The target is a bacterial DUF458 domain-containing protein.

Target sequence: MFISPTYGPLKIEQVIQRICTFMAKEGMYRIIIGTDSQPLSEGTLFVSAIVVHRIGRGGIYFYRKTYEQRPYSVKERILTETSMSLTLASEVLHLLSQDVVLFEHYRQLLEIHLDVGEKGLTREILNMVVGMVKGSGYIAHIKPEAFAASCVADKHTKSG

Starting minibinder sequence: MTREEAIDIVVEASGVNPDHEEEAKEIAREFFKDVDFEEMSILSLFRRYFIKLERRLKKLFRR

Here is the predicted structure of the unmutated complex.
Amino acid sequence: MFISPTYGPLKIEQVIQRICTFMAKEGMYRIIIGTDSQPLSEGTLFVSAIVVHRIGRGGIYFYRKTYEQRPYSVKERILTETSMSLTLASEVLHLLSQDVVLFEHYRQLLEIHLDVGEKGLTREILNMVVGMVKGSGYIAHIKPEAFAASCVADKHTKSG
Amino acid sequence: MTREEAIDIVVEASGVNPDHEEEAKEIAREFFKDVDFEEMSILSLFRRYFIKLERRLKKLFRR
Repeated sequence: MFISPTYGPLKIEQVIQRICTFMAKEGMYRIIIGTDSQPLSEGTLFVSAIVVHRIGRGGIYFYRKTYEQRPYSVKERILTETSMSLTLASEVLHLLSQDVVLFEHYRQLLEIHLDVGEKGLTREILNMVVGMVKGSGYIAHIKPEAFAASCVADKHTKSG
Repeated sequence: MTREEAIDIVVEASGVNPDHEEEAKEIAREFFKDVDFEEMSILSLFRRYFIKLERRLKKLFRR
């Protein structure tokens, strides 16, 4: 289900065990979750990644490929990518956490990364997916940086 | 993500023996030399570069 460069194929429970072991060392951590996609001749490939970064001192990563046997429009791809990342983040947090205190601790370390530069998205769609991430309680990171400057979801969702 | 952070992540994830860590980092630096880390998302880095580099490091250092 997931692939680890270090440990080979892993089920999600094993991924969580490796993450716990990696984070047991003293340090500051970020958990980065993102999903990207590409069209194929007979479908659409989605790739989700979990990256655990020990700030200033390396990291580990895991990825999962999901093949869908239908084409996706550009709008469908970014919405699906965002939804898959949110679902994976929720799954990771619940598996990492035995109680609400641990859940909130890990949630504060978790970031959702959105890659929007090659999709030609309207500003409205960009603001929607950023708002979905932030409305779910996660930090949203958008690349390329130029698109992050044009996103106003924080202004609209917070002020209005 | 900075260039140095990406190098550190890939080298650690590749499981390279500590005796080869600095050599692996130099290979990773060369591999990333033309990458624009200010504009490249971590997902694009992962898809385009991390998997390829990890395989290369494993081959070079027999993990």

All structures and binding effects described here, however plausible, were computed rather than measured.

## Mutant 1

Glu38Asp, Glu54Trp and Arg63Gln together seemed to diminish predicted affinity. In the starting binder, the Glu38 backbone hydrogen-bonded to target Lys143, Glu54 in helix 3 rested against target Pro5, and terminal Arg63 grazed target Thr6. The mutant could not be placed reliably, so the responsible substitution was unclear. The starting design remained the current lead.

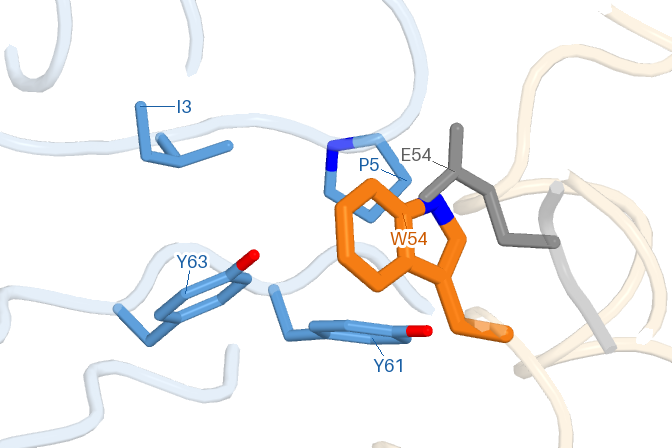
Binder Glu54Trp, with the old side chain in gray, the new one in orange, and target Ile3, Pro5, Tyr61 and Tyr63 in blue. These views use one predicted model apiece and draw its polar contacts as dashes; the discussion ignores those that don't recur across predictions.

## Mutant 2

Glu54Asp versus the current lead: the two were predicted to bind about equally. The shorter acid kept its charge and still reached target Pro5. Elsewhere, binder Glu5 gained a hydrogen bond to the target Gly56 backbone, while binder Glu12 lost contact with target Phe22. The substitution was not adopted.

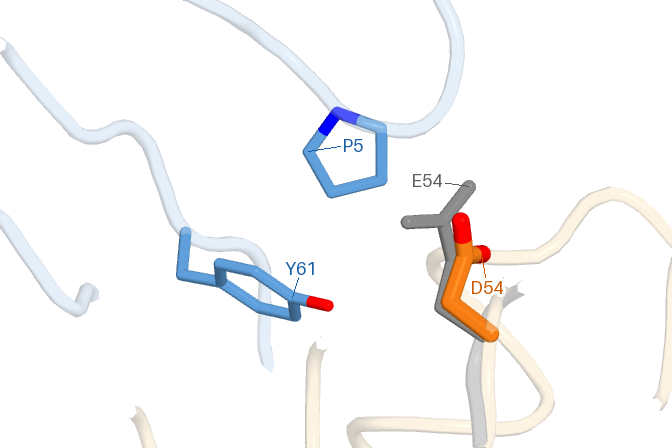
Binder Glu54Asp with target Pro5 and Tyr61.

## Mutant 3

Arg55Lys, modelled against the target, gave no appreciable change in affinity. Neither positive side chain made a lasting target contact from this helix 3 position. Binder Ile9 and Glu12 lost contact with target His53 and Phe22, respectively, at no evident cost. The current lead stood.

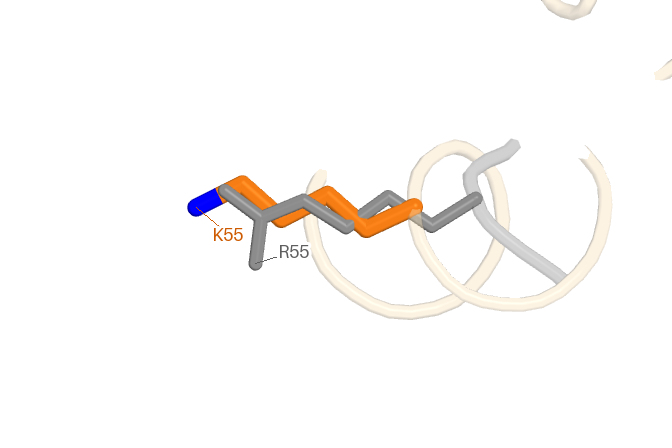
Binder Arg55Lys, with no target residue close enough to draw.

## Mutant 4

Ser44Asn seemed to leave predicted affinity intact. In helix 3, the asparagine hydrogen-bonded to target Asp115 just as the serine had, suggesting that either small polar donor suited this carboxylate. Serine was retained.

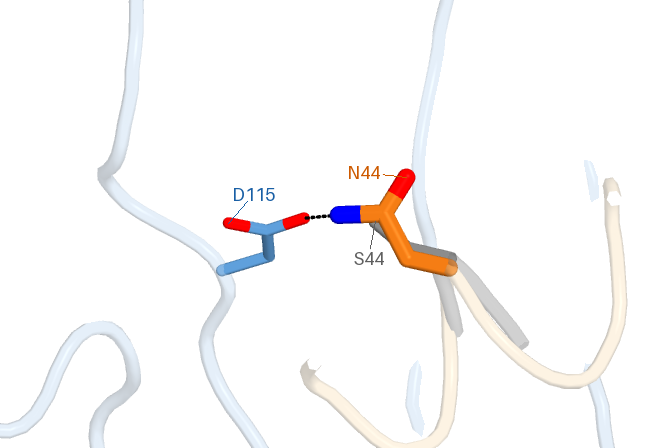
Binder Ser44Asn with target Asp115.

## Mutant 5

Glu39Gln, Phe46Val and Glu54Asp versus the current lead: the mutant was predicted to bind tighter. In helix 3, binder Phe46 had lain against target Tyr61 and Tyr63, whereas the smaller valine met only Tyr61. Binder loop residue 39, now neutral, still skimmed target Pro144, Glu145 and Ala146 and also brushed Lys143. Binder Asp54 lightly touched target Pro5 and Tyr61.

Removing a negative charge near target Glu145 may have helped, as may reduced bulk against the target strands, but neither effect was isolated. All three substitutions were carried forward.

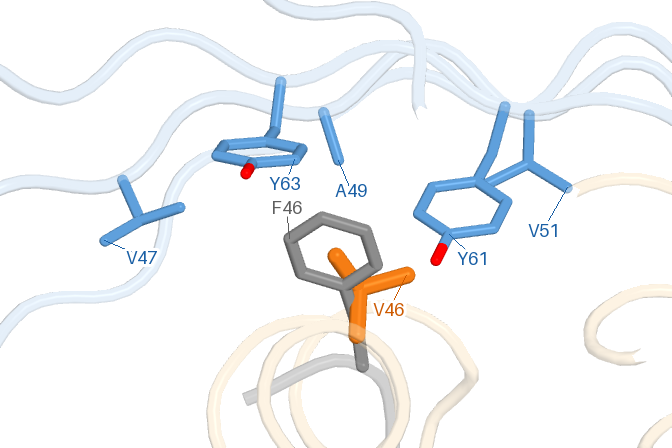
Binder Phe46Val with target Val47, Ala49, Val51, Tyr61 and Tyr63.

## Mutant 6

Gln39Ser with Arg55Lys gave a large loss in computed affinity. Binder Gln39 had only skirted target residues 143 to 146, and binder Arg55 had sat near the like charge of target Lys65. These contacts did not explain why the mutant lacked a dependable binding mode. Arg55Lys had been neutral in the starting design, which cast some suspicion on the serine. Neither was kept.

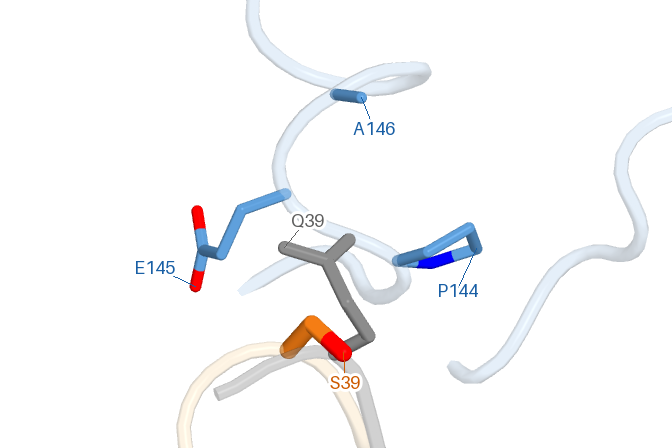
Binder Gln39Ser with target Pro144, Glu145 and Ala146.

## Mutant 7

Ile9Arg with Leu43Trp seemed to diminish predicted affinity sharply. Binder Ile9 in helix 1 had covered target His53, Gly58 and Gly59, while Leu43 in helix 3 had fitted against target Gly34, Thr35 and His113. Glycines expose strand backbone for close packing, which a long charged chain or a bulky indole might disrupt. No trustworthy complex emerged to separate the effects, and both substitutions were dropped.

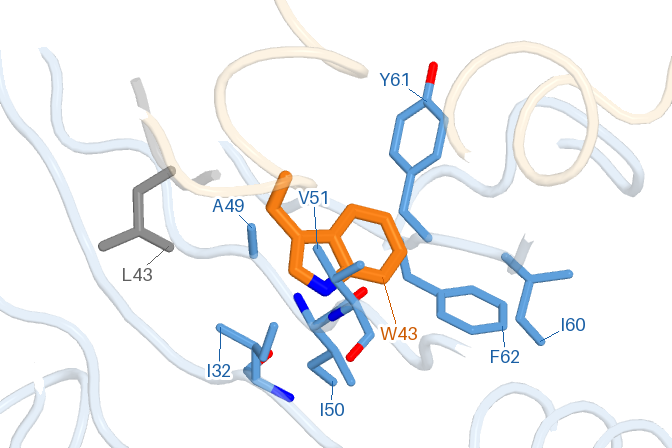
Binder Leu43Trp, laid onto the current lead's pose, with target residues including Ile32, Ala49, Val51 and Tyr61.

## Mutant 8

Leu43Ala versus the current lead: the mutant was predicted to bind far more weakly. Its position on the target was uncertain, but a methyl group probably could not fill leucine's space over target Gly34, Thr35 and His113. This lone substitution marked binder Leu43 as a likely anchor, and leucine stayed.

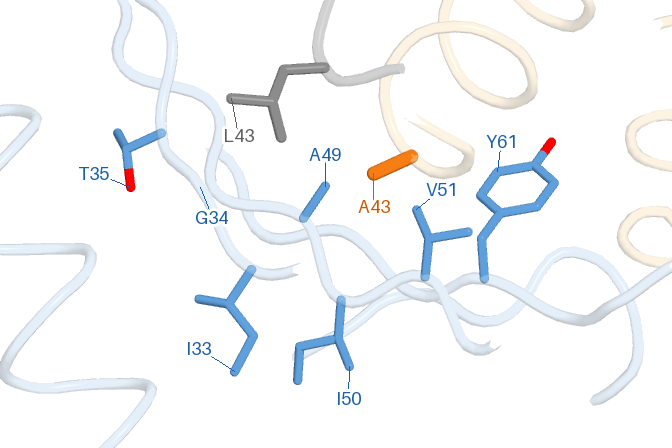
Binder Leu43Ala, laid onto the current lead's pose, with target residues including Gly34, Thr35, Ala49 and Val51.

## Mutant 9

Leu53Ile, modelled against the target, gave a gain in affinity. Neither isomer held a steady target contact, so the interface offered no explanation. The different branching may have altered how helix 3 sat within the binder. Ile53 joined the current lead.

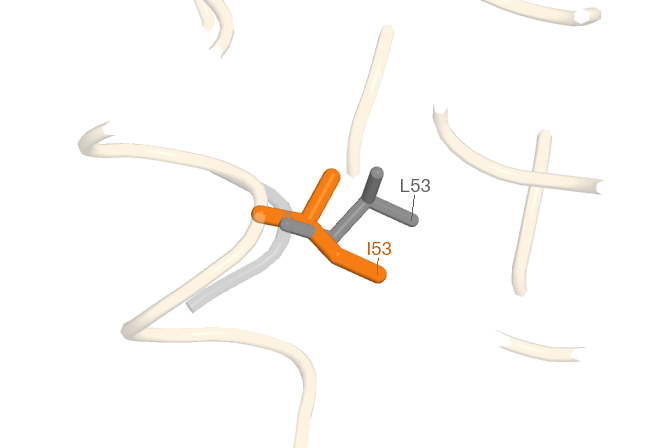
Binder Leu53Ile, with no target residue within drawing range.

## Mutant 10

Ile9Asp with Phe50Trp seemed to reduce predicted affinity greatly. Binder Ile9 had rested on target Gly58, Gly59 and Tyr61, and Phe50 in helix 3 had shared that tyrosine. Burying a carboxylate against backbone is generally costly, and a larger ring might have crowded the site, but no reliable complex supported either reading. Both were set aside.

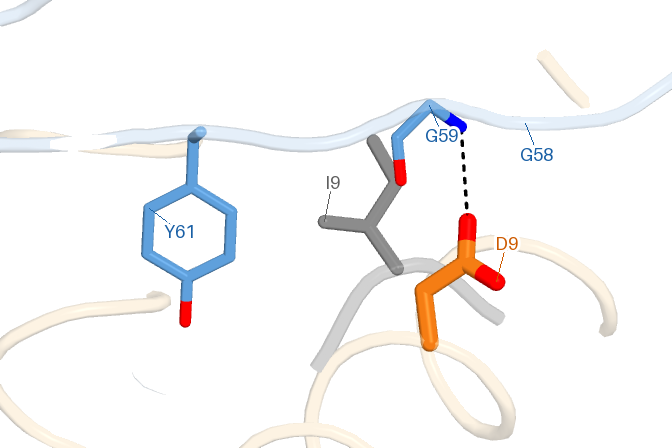
Binder Ile9Asp with target Gly58, Gly59 and Tyr61.

## Mutant 11

Phe37Gln, Gln39Tyr and Arg47Ser versus the current lead: much weaker binding was predicted. Binder loop residues Phe37 and Gln39 had merely brushed target Lys143 and Pro144, respectively. Binder Arg47 in helix 3 had formed a salt bridge with target Asp36, hydrogen-bonded to target Gln38 and leaned on target Val47. Serine was probably too short to cover that patch, though the loop changes could also have disturbed the fold. The mutant had no convincing placement and was discarded.

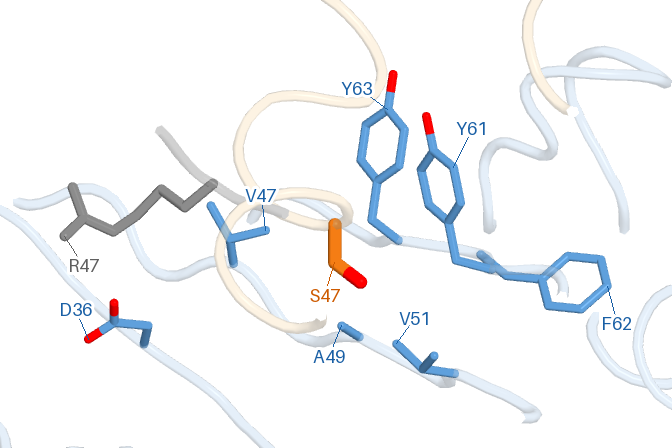
Binder Arg47Ser, laid onto the current lead's pose, with target residues including Asp36, Val47 and Tyr63.

## Mutant 12

Ser41Lys with Arg47His gave a large loss in modelled affinity. Binder loop residue Ser41 had hydrogen-bonded to target Asp115 and contacted target Lys143. Lysine instead formed salt bridges with target Asp36 and Asp115, but approached the positive target Lys119. Binder His47 kept only the contact with target Val47, and target His113 exchanged binder Leu43 for Ile42.

Charge repulsion or poorer coverage from position 47 may have outweighed the new salt bridges. The current lead was unchanged.

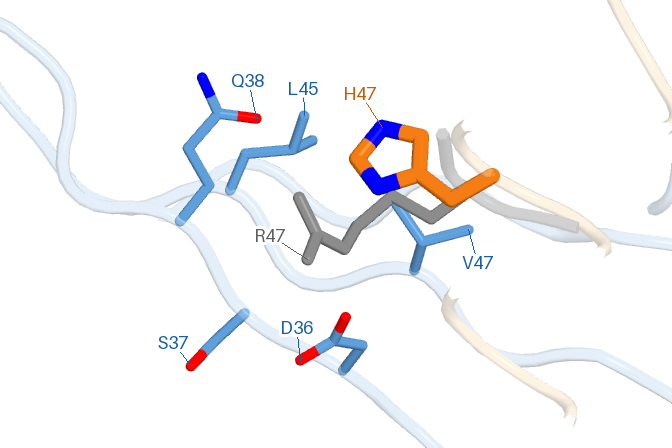
Binder Arg47His with target Asp36, Ser37, Gln38, Leu45 and Val47.

## Mutant 13

Lys25Arg seemed to enhance predicted affinity. This helix 2 position had no persistent target contact before or after, and binder Ala13 lost its contact with target Pro5, so the contacts did not account for the gain. Arg25 was carried forward.

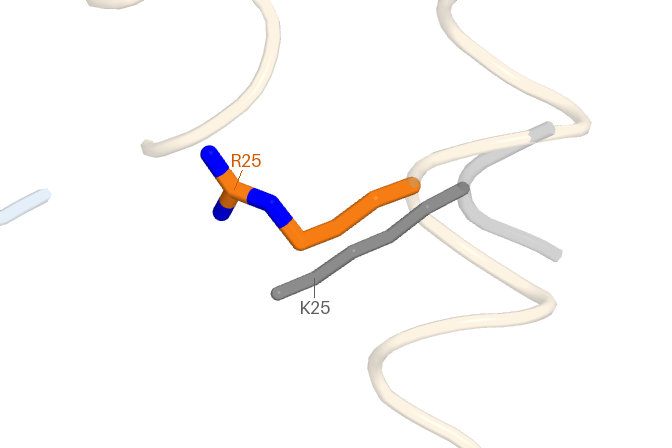
Binder Lys25Arg, with no target residue near enough to show.

## Mutant 14

Tyr49Ile versus the current lead: the mutant was expected to bind far more weakly. Binder Tyr49 had not steadily engaged the target, yet replacing it left no credible complex. Its ring may have supported helix 3 from within the binder. Tyrosine was retained.

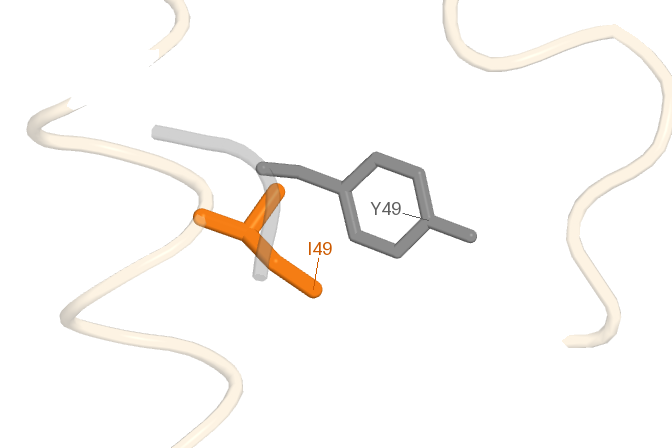
Binder Tyr49Ile, laid onto the current lead's pose, with no target residue close enough to draw.

## Mutant 15

Glu12Phe with Phe50Tyr gave a steep loss in computed affinity. Binder Glu12 in helix 1 had touched target Phe22, paired with target Arg54 and hydrogen-bonded to the target Gly59 backbone. Binder Phe50 had met target Tyr61 through packing and a backbone hydrogen bond. An ill-fitting ring at 12 or a buried hydroxyl at 50 could have been responsible, but the mutant's placement was too uncertain to tell. Neither was adopted.

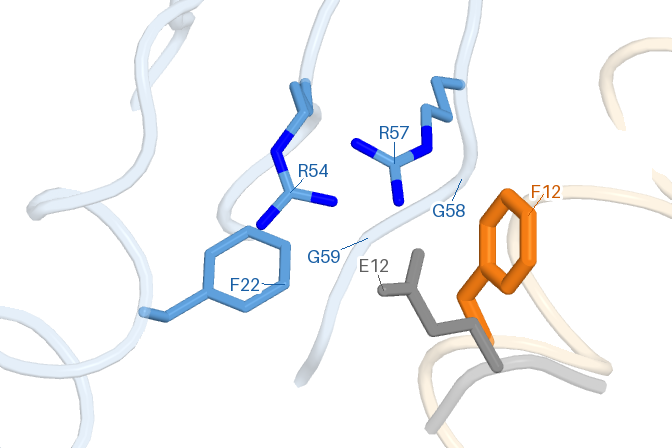
Binder Glu12Phe, laid onto the current lead's pose, with target Phe22, Arg54, Arg57, Gly58 and Gly59.

## Mutant 16

Gln39Arg, Phe50Gln and Lys58Thr seemed to diminish predicted affinity severely. Binder Gln39 had grazed target Pro144, Phe50 had lain against target Tyr61, and Lys58 in helix 3 had hydrogen-bonded to the target Pro5 backbone. Losing the aromatic surface or lysine's reach plausibly hurt, though no dependable structure resulted. The current lead stood.

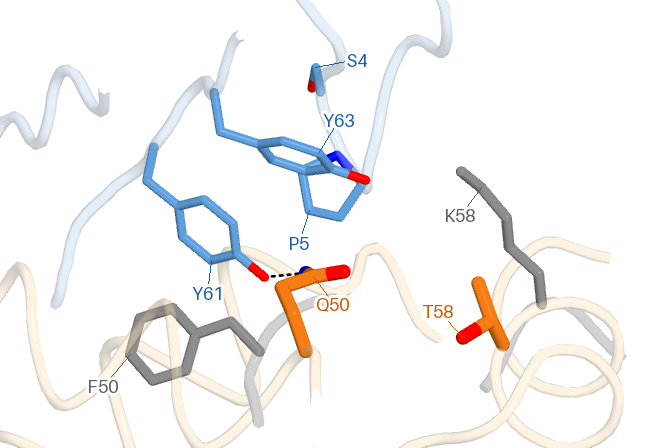
Binder Phe50Gln and Lys58Thr with target Ser4, Pro5, Tyr61 and Tyr63.

## Mutant 17

Asp8Gln with Arg47Leu versus the current lead: tighter binding was predicted. Binder Leu47 gave up arginine's salt bridge to target Asp36 and hydrogen bond to target Gln38, but still covered target Asp36 and Val47. Nonpolar packing therefore appeared sufficient there. In helix 1, residue 8 traded a light touch on target Gly58 for one on Arg57.

The binder also shifted. Its Met1 met target His53, and its Glu5 hydrogen-bonded to target His53 and the Gly56 backbone. Meanwhile, binder Ile9 left His53, and binder Glu12 lost its bonds to target Arg54 and Gly59. Neither substitution could be credited alone, and both were kept.

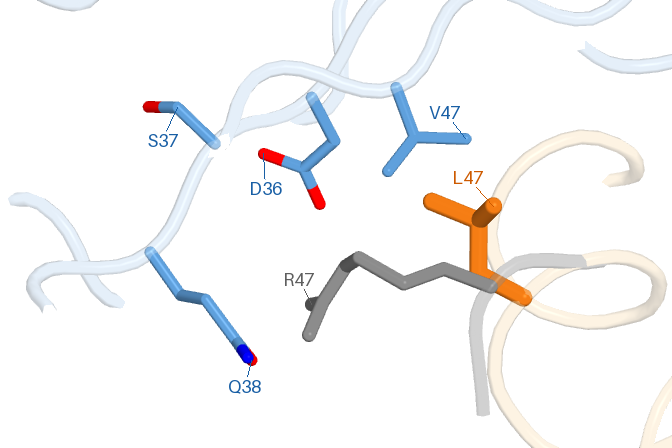
Binder Arg47Leu with target Asp36, Ser37, Gln38 and Val47.

## Final design

Mutant 17 was the best overall and was predicted to bind far better than the start. It carried Asp8Gln, Lys25Arg, Glu39Gln, Phe46Val, Arg47Leu, Leu53Ile and Glu54Asp.

Final sequence: MTREEAIQIVVEASGVNPDHEEEAREIAREFFKDVDFEQMSILSLVLRYFIKIDRRLKKLFRR

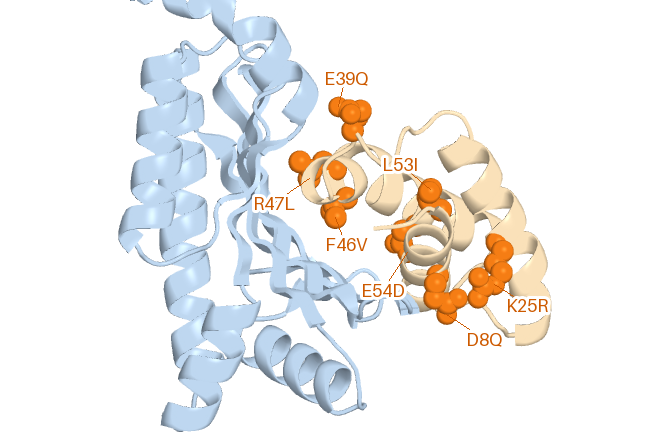
The final complex, with the target in pale blue, the binder in pale orange and side chains differing from the start as orange spheres.

## What the predictions favored

The predictions favored a largely aliphatic face on binder helix 3, laid across the target strands. Leu43 over target Gly34 and Thr35 was the best-supported anchor. Around it, Ile42 met target Ile32 and Val51, Val46 and aromatic Phe50 met target Tyr61, Leu47 met target Asp36 and Val47, and Ile51 met target Tyr63. Helix 1 added nonpolar Ile9 over target Gly58 and Gly59.

Polar binder residues bordered this face: small hydrogen-bond donors at 41 and 44 for target Asp115, Arg48 for target Glu118, Glu5 for target His53 and nearby backbone, and Lys58 for the target Pro5 backbone. Away from the interface, the binder fared best with Arg25, Tyr49 and Ile53.

The clearest substitutions to avoid were Leu43Ala and Tyr49Ile. Charge at binder position 9, lysine at 41, tryptophan at 43, serine or histidine at 47, and replacements of Phe50 were also disfavored, though only in combination with other changes.